The target is a TRAM domain-containing protein from a viral metagenome, and the sequence used here may be only one domain of it. Its binding site runs along several strands and their connecting loops, mixing exposed backbone with hydrophobic and polar side chains.

Target sequence: MKGDRIQVRAIRGKEGSIVSRLPDGKIVLFSKIDPLSANIKINDVVEGEIMYDTSKYIVLKPNTIISTTEPILLEGQLHLDADGSAFVNIEENSINEYRGAIEDGKKVRVEI

Starting design, a 69-residue minibinder: STFEVKLGKNYTVHPIDGEDGKVIVEVPPEAATFDFPDEPNAAEIIDKVDAMSPEEGEAYLKELDAADQ

Modelled complex:
């Protein structure tokens, strides 16, 4: 909702972008208007204000960055392709945990 | 639905006990790249939107929504 404050987990997208995703599949983009956006690192929890909210896109103005050094944990099926590149196929619910669910008590747990 | 995540270097695989064939992969944050099939060019979109007024930015994003159908 435009004007609302939310928290999301920063992840690395294609081409090295830093983005997030909501549980409904919307893509969260971080506005660069405030120089704080340059401090966002992968795995940070970013609290910010929604600037735009359309059917596929959220643009977030960062307010607070909560840094963490914990590794990303992925649960799924591991496979290698023909050139030896490694991939993990994860369920959509596991992605929700990395998108920074903002609802009390509804966060999907991360398994170790 | 599943999402495919391409792993970089220096990941660690932890087998999950049981028969579901699942693993837990520990990935340094800088090494993971999330390969979502529907991911747009985030850098181009945000560069354009940041140069726009709020009214223009909203209209632009709504046009992107429609173009993806």
């Amino acid at each position: 909702m435009k004007g609302d404050r939310i928290q999301v987990r920063a992840i690395r997208g294609k081409e090295g972008s830093i983005v997030s995703r909501l549980p409904d599949g919307k893509i969260v983009l971080f506005s660069k208007i405030d120089p704080l956006s340059a401090n966002i690192k992968i795995n940070d929890v970013v609290e910010g204000e929604i600037m735009y909210d359309t059917s596929k896109y959220i643009v977030l103005k960062p307010n607070t960055i909560i840094s963490t050094t914990e590794p990303i944990l992925l649960e799924g099926q591991l496979h290698l392709d023909a050139d030896g590149s490694a991939f993990v196929n994860i369920e959509e619910n596991s992605i929700n945990e990395y998108r920074g669910a903002i609802e009390d008590g509804k966060k999907v747990r991360v398994e170790i | 639905s599943t999402f495919e995540v391409k792993l970089g270097k220096n990941y660690t695989v932890h087998p999950i006990d049981g028969e579901d064939g699942k693993v837990i992969v520990e990935v340094p944050p800088e090494a993971a790249t999330f390969d979502f099939p529907d991911e747009p060019n985030a850098a181009e979109i945000i560069d354009k939107v940041d140069a726009m007024s709020p009214e223009e930015g909203e209209a632009y994003l709504k046009e992107l929504d429609a173009a993806d159908q």

The binder began with its strands paired to the target's around I72–G76 and A86–I90, and its two helices against the region of L29–I33 and Y52–V59. All structures and outcomes here were computed, and none was confirmed by experiment. Below, substituted residues belong to the binder and their contact partners to the target.

## Step 1: Positions 6 and 61

The substitutions were K to E at position 6, which lay against F87, and L to Y at position 61, which touched Y52, T54 and Y57. Computed binding went down sharply. E6 had no stable partner, and Y61 reached Y52 and V59 instead. Binder residues S1 and E4 also lost contacts, suggesting a loosened first strand.

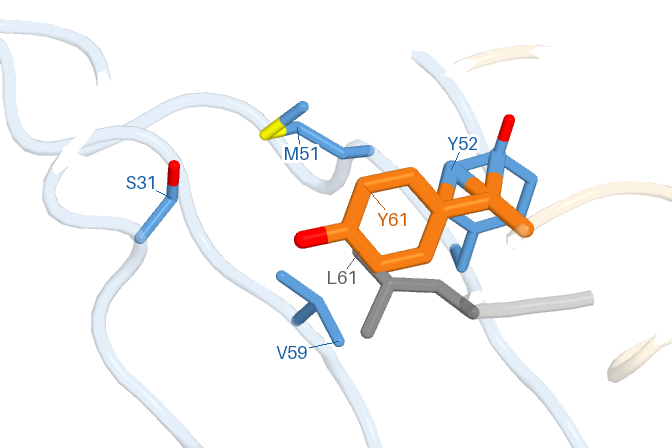
L to Y at position 61 near target Y52 and V59, old binder overlaid on the new pose, with the old side chain gray, the new orange and target residues blue. Only one of the repeated predictions is pictured each time, with dashes for its possible hydrogen bonds; the discussion ignores those that don't recur across predictions.

## Step 2: Positions 5, 32, 39 and 61

V to L at position 5 altered a strand residue touching L74 and I90. With it came A to D at position 32, near R12; E to A at position 39, hydrogen-bonded to K14 and S17; and L to D at position 61, beside Y52 and Y57. A large predicted loss followed, with no reliable pose. Placing a charge against those tyrosines may have contributed.

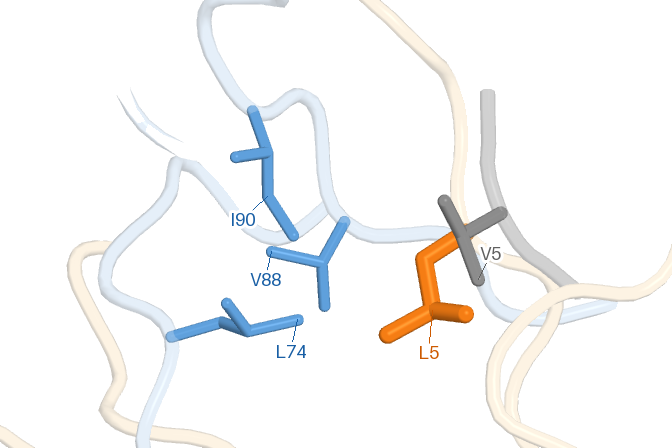
V to L at position 5, with target L74, V88 and I90.

## Step 3: Positions 5, 25, 34 and 50

This step combined V to M at position 5 and V to W at position 25, both in paired strands; F to D at position 34, against I11 and I72; and D to V at position 50, hydrogen-bonded to S31 and K32. Computed binding fell steeply. The binder could not be placed with confidence, perhaps because one greasy contact had turned charged and one polar contact greasy.

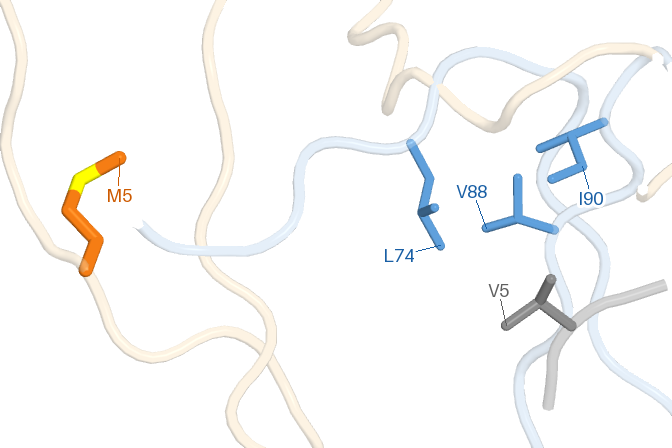
V to M at position 5, overlaid on the earlier pose, with target L74, V88 and I90.

## Step 4: Positions 3 and 65

F to L at position 3 replaced a ring resting on I95, and D to N at position 65 neutralized a hydrogen-bond partner of T54, S55 and K56. The result was a predicted loss. L3 reached additional hydrophobic residues, but N65 lacked the bonds to the S55 and K56 backbone, a possible cause.

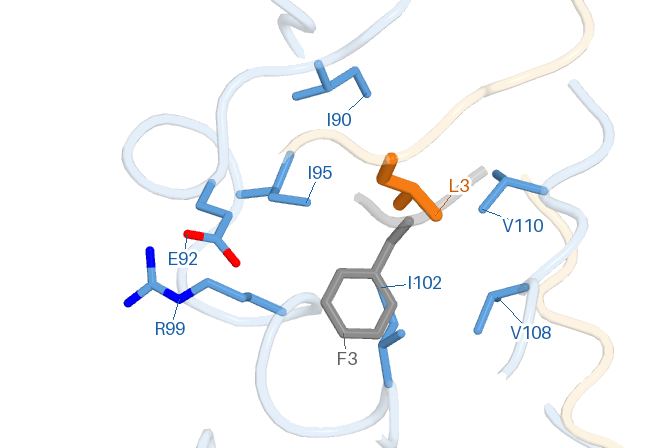
F to L at position 3, with target I90, I95, I102 and V108.

## Step 5: Positions 3, 7, 37 and 50

F to I at position 3 and L to A at position 7 changed residues paired with I90 and A86. Alongside were P to L at position 37, grazing K14, and D to E at position 50, bonded to S31. Computed binding went down. The pose shifted and both strand pairings disappeared, while E50 kept its bonds, so the first strand was the likelier problem.

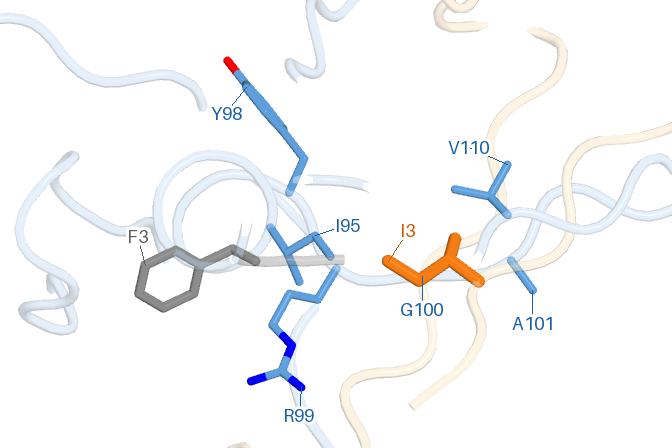
F to I at position 3, old binder overlaid on the new pose, with target I95 and V110.

## Step 6: Positions 4, 7, 21 and 65

The substitutions were E to K at position 4, which touched H79 and F87; L to F at position 7, on A86 and V88; G to T at position 21, near G76; and D to E at position 65, bonded to the T54–K56 loop. They brought a predicted gain, and all four entered the current lead.

F7 extended its reach to L74, L78 and F87, while binder G8 newly paired with A86. E65 kept its hydrogen bonds and added packing against K56 and Y57. Fuller coverage of both patches plausibly helped, although no single substitution can take the credit.

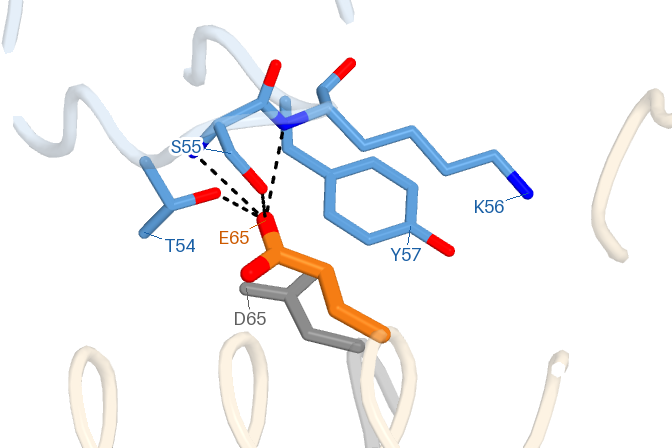
D to E at position 65, with target T54, S55, K56 and Y57.

## Step 7: Positions 3, 7, 34 and 50

Three rings on hydrophobic surfaces changed: F to Y at position 3, by I90; F to V at position 7, by L78; and F to L at position 34, by I11. D to H at position 50 replaced S31's partner. The predicted loss was large, and no dependable pose emerged. The smaller side chains may have left gaps.

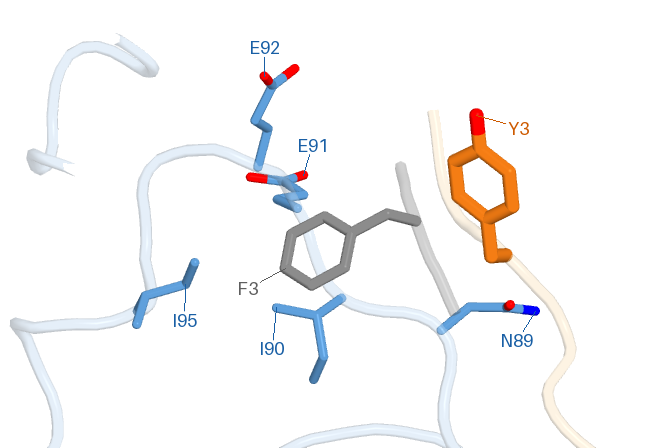
F to Y at position 3, overlaid on the earlier pose, with target I90, E92 and I95.

## Step 8: Positions 7, 19, 24 and 39

F to L at position 7, in the L74/L78 patch, came with E to D at position 19, which had no stable partner; I to T at position 24, on L73; and E to D at position 39, bonded to K14 and S17. Computed binding dropped heavily. L7 missed both leucines, T24 left L73 and D39 lost S17, suggesting that these side chains were too short.

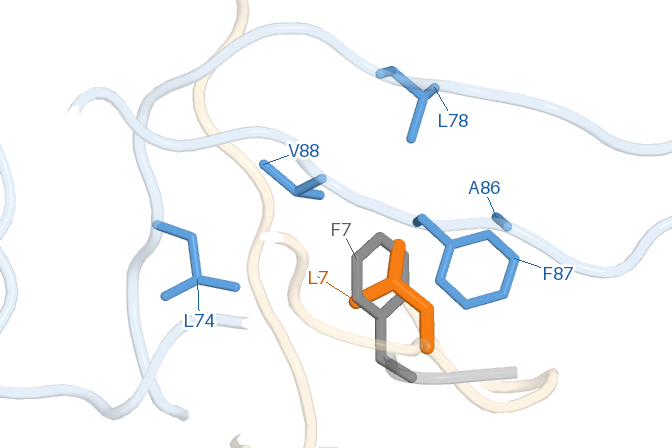
F to L at position 7, with target L74, L78, A86, F87 and V88.

## Step 9: Positions 4 and 26

K to R at position 4 changed a contact with F87, and E to A at position 26 trimmed one with P71 and L73. Computed binding held about level, and the current lead stayed. R4 still lay on F87 while A26 only brushed its neighbors, so the glutamate seemed dispensable.

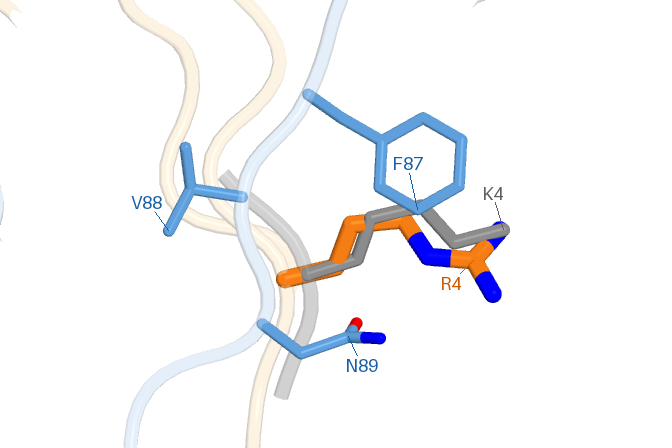
K to R at position 4, with target F87, V88 and N89.

## Step 10: Positions 27, 30, 50 and 64

Here V to A at position 27, against I72 and L74, joined E to V at position 30, whose backbone bonded to R12; D to N at position 50, bonded to S31 and K32; and L to M at position 64, on Y57. A large predicted loss resulted. Without a trustworthy pose, the cause remained unclear.

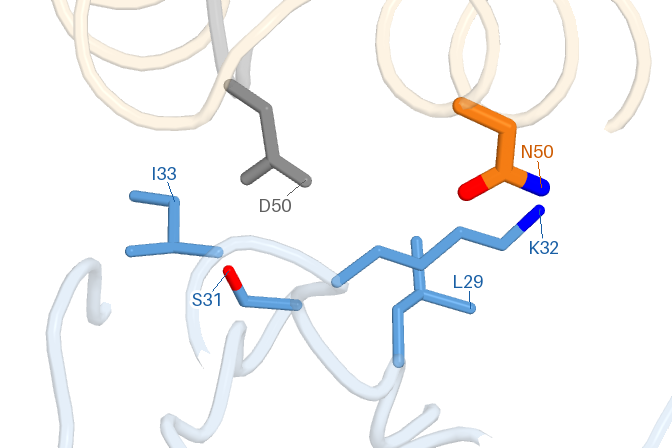
D to N at position 50, overlaid on the earlier pose, with target S31, K32 and I33.

## Step 11: Positions 26, 30, 36 and 49

E to P at position 26, beside L73, was paired with E to M at position 30, by R12; F to N at position 36, on I11, R21 and I95; and V to I at position 49, on Y52. Computed binding went far down. The binder shifted and N36 barely reached R21. Proline lacks a backbone NH and may have distorted its strand, which would explain why it fared differently from alanine.

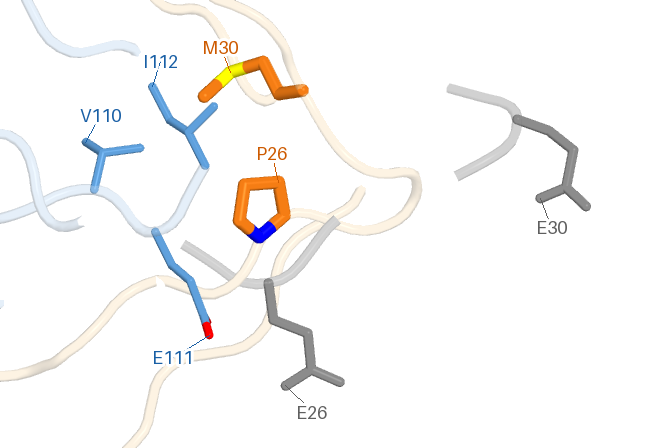
E to P at position 26 and E to M at position 30, old binder overlaid on the new pose, with target V110, E111 and I112.

## Step 12: Positions 36 and 68

F to Y at position 36 added a hydroxyl to the ring touching I11, R21 and I95, and D to Q at position 68 removed a salt bridge with K56. Computed binding went up, and both were carried into the current lead.

Y36 lay against R21 and E92, and Q68 hydrogen-bonded to Y57. Binder E39 took over the R21 salt bridge from binder D38, which no longer sat close to the target's E92. Easing that repulsion may have helped.

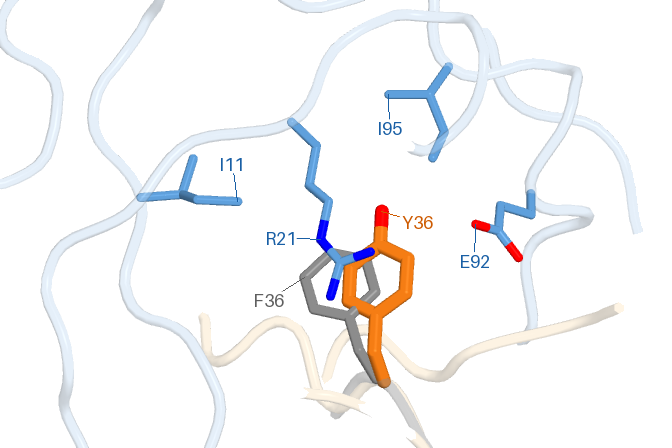
F to Y at position 36, with target I11, R21, E92 and I95.

## Step 13: Positions 5 and 29

V to I at position 5 enlarged a contact with L74, while P to E at position 29 put a charge beside N43, P71 and I72. The pair produced a large predicted loss. E29 left those partners, and both I5 and binder F7 lost L74, suggesting a poorer fit along the strands.

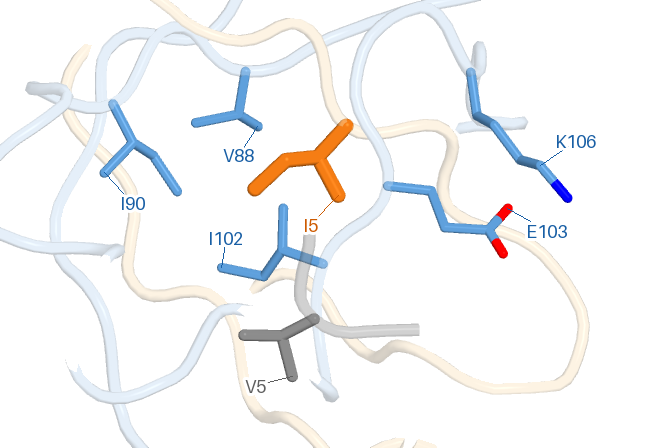
V to I at position 5, old binder overlaid on the new pose, with target V88, I90 and I102.

## Step 14: Positions 7 and 65

Two starting residues returned: F to L at position 7, in the L74/L78 patch, and E to D at position 65, on the T54–Y57 stretch. Computed binding fell markedly. L7 again missed both leucines, binder G8 lost its pairing, and D65 held the loop less extensively. At least one of the larger side chains evidently mattered.

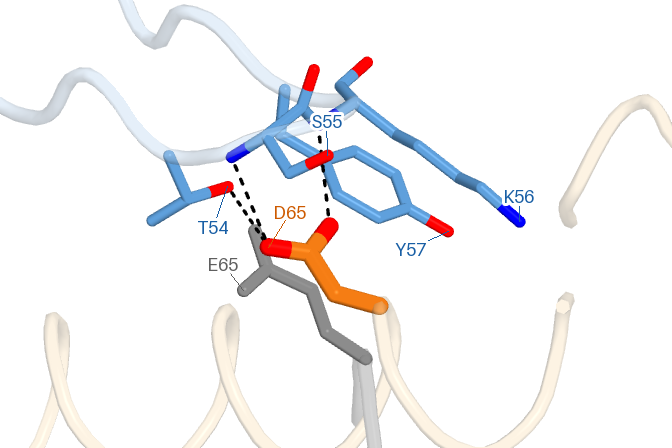
E to D at position 65, with target T54, S55, K56 and Y57.

## Step 15: Positions 3, 23, 40 and 68

This step tried F to Y at position 3, on I90, E92 and I95; V to A at position 23, paired with G76; P to D at position 40, on I27 and Y57; and Q to D at position 68, bonded to Y57. The outcome was a large predicted loss. Y3 bonded to E92, and D40 and D68 formed salt bridges with K14 and K56, but these apparently could not replace the lost hydrophobic packing.

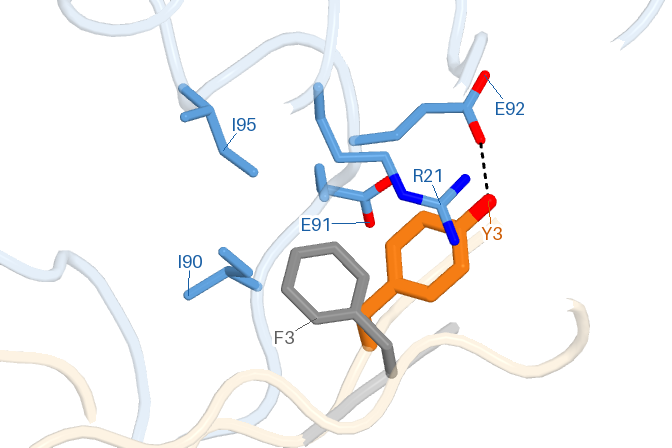
F to Y at position 3, with target I90, E92 and I95.

## Step 16: Positions 4, 23, 29 and 34

K to A at position 4, on F87, accompanied V to N at position 23, paired with G76; P to Y at position 29, by P71; and F to N at position 34, on I11 and I72. Computed binding plunged. The pose moved and all four lost their former partners, perhaps partly because asparagine could not cover the two isoleucines.

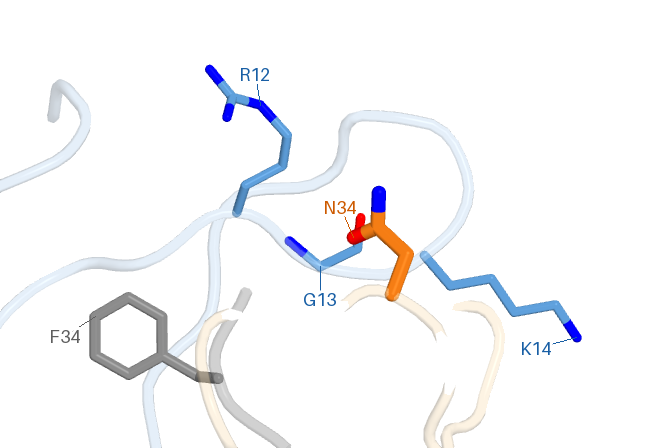
F to N at position 34, old binder overlaid on the new pose, with target R12, G13 and K14.

## Step 17: Positions 7 and 61

The substitutions were F to Y at position 7, among L74, L78 and V88, and L to M at position 61, against Y52, T54 and Y57. Another large predicted loss followed. M61 retained both tyrosines, but Y7 left its patch, probably because a hydroxyl suited those nonpolar surroundings poorly.

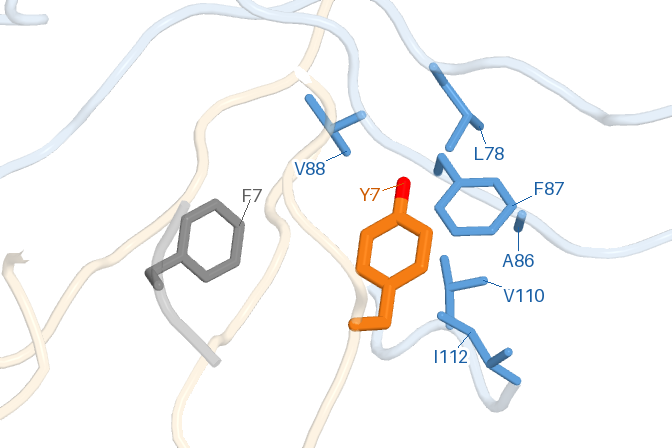
F to Y at position 7, old binder overlaid on the new pose, with target L78, A86, V88 and I112.

## Step 18: Positions 3, 7, 25 and 32

F to H at position 3, by I90, and F to Y at position 7, by L78, came with V to T at position 25, paired with L74, and A to S at position 32, backbone-bonded to R12. Computed binding went down steeply. The binder shifted and all four abandoned their partners, consistent with too much polarity along a hydrophobic surface.

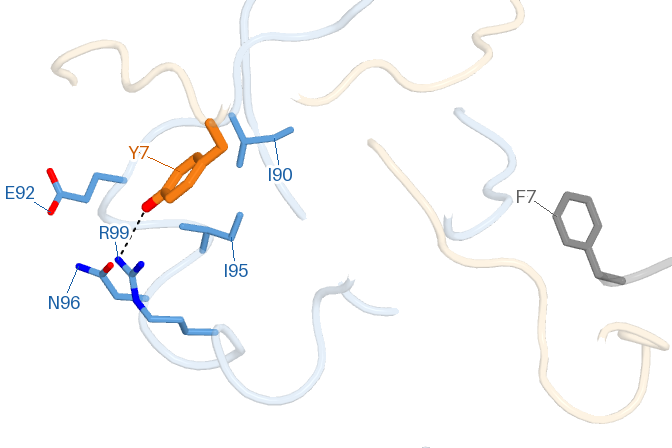
F to Y at position 7, old binder overlaid on the new pose, with target I90, E92 and I95.

## What this target wants

The best design came from step 12, carrying K4, F7, T21, Y36, E65 and Q68. It showed a large predicted gain over the start and a confidently modelled interface.

Final sequence: STFKVKFGKNYTVHPIDGEDTKVIVEVPPEAATFDYPDEPNAAEIIDKVDAMSPEEGEAYLKELEAAQQ

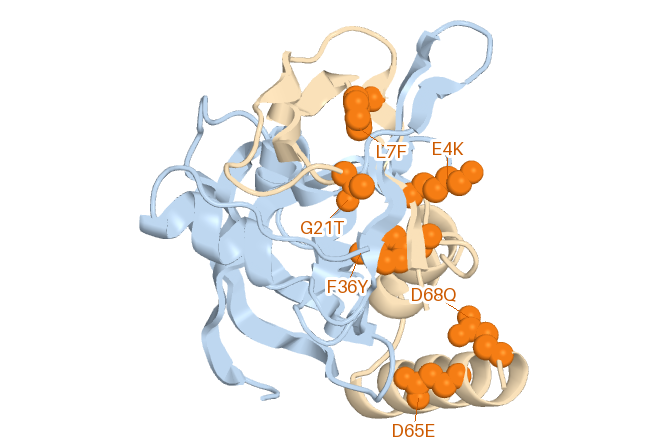
The final complex, with the target pale blue, the binder pale orange and side chains that differ from the start as orange spheres.

The predictions favor intact backbone pairing along binder positions 1–8, 23–27 and 34, reinforced by hydrophobic side chains: F3 on I90 and I95, V5 and V27 on L74, F34 on I11 and I72, and especially F7 across L74, L78 and V88. On the helices, they favor aliphatic residues at positions 45, 46, 61 and 64, against the target's L29, Y52 and Y57.

Polar groups were favored where they had specific partners: binder E39 with S17 and R21, D50 with S31 and K32, E65 with the T54–K56 loop, and Q68 with Y57. Position 36 suited an aromatic ring beside R21, while positions 4 and 26 tolerated arginine and alanine.

The predictions argue against shrinking the hydrophobic anchors or making them polar, putting proline in a paired strand, and trading packing for salt bridges. Since every step combined substitutions, each preference for an individual position remains an inference.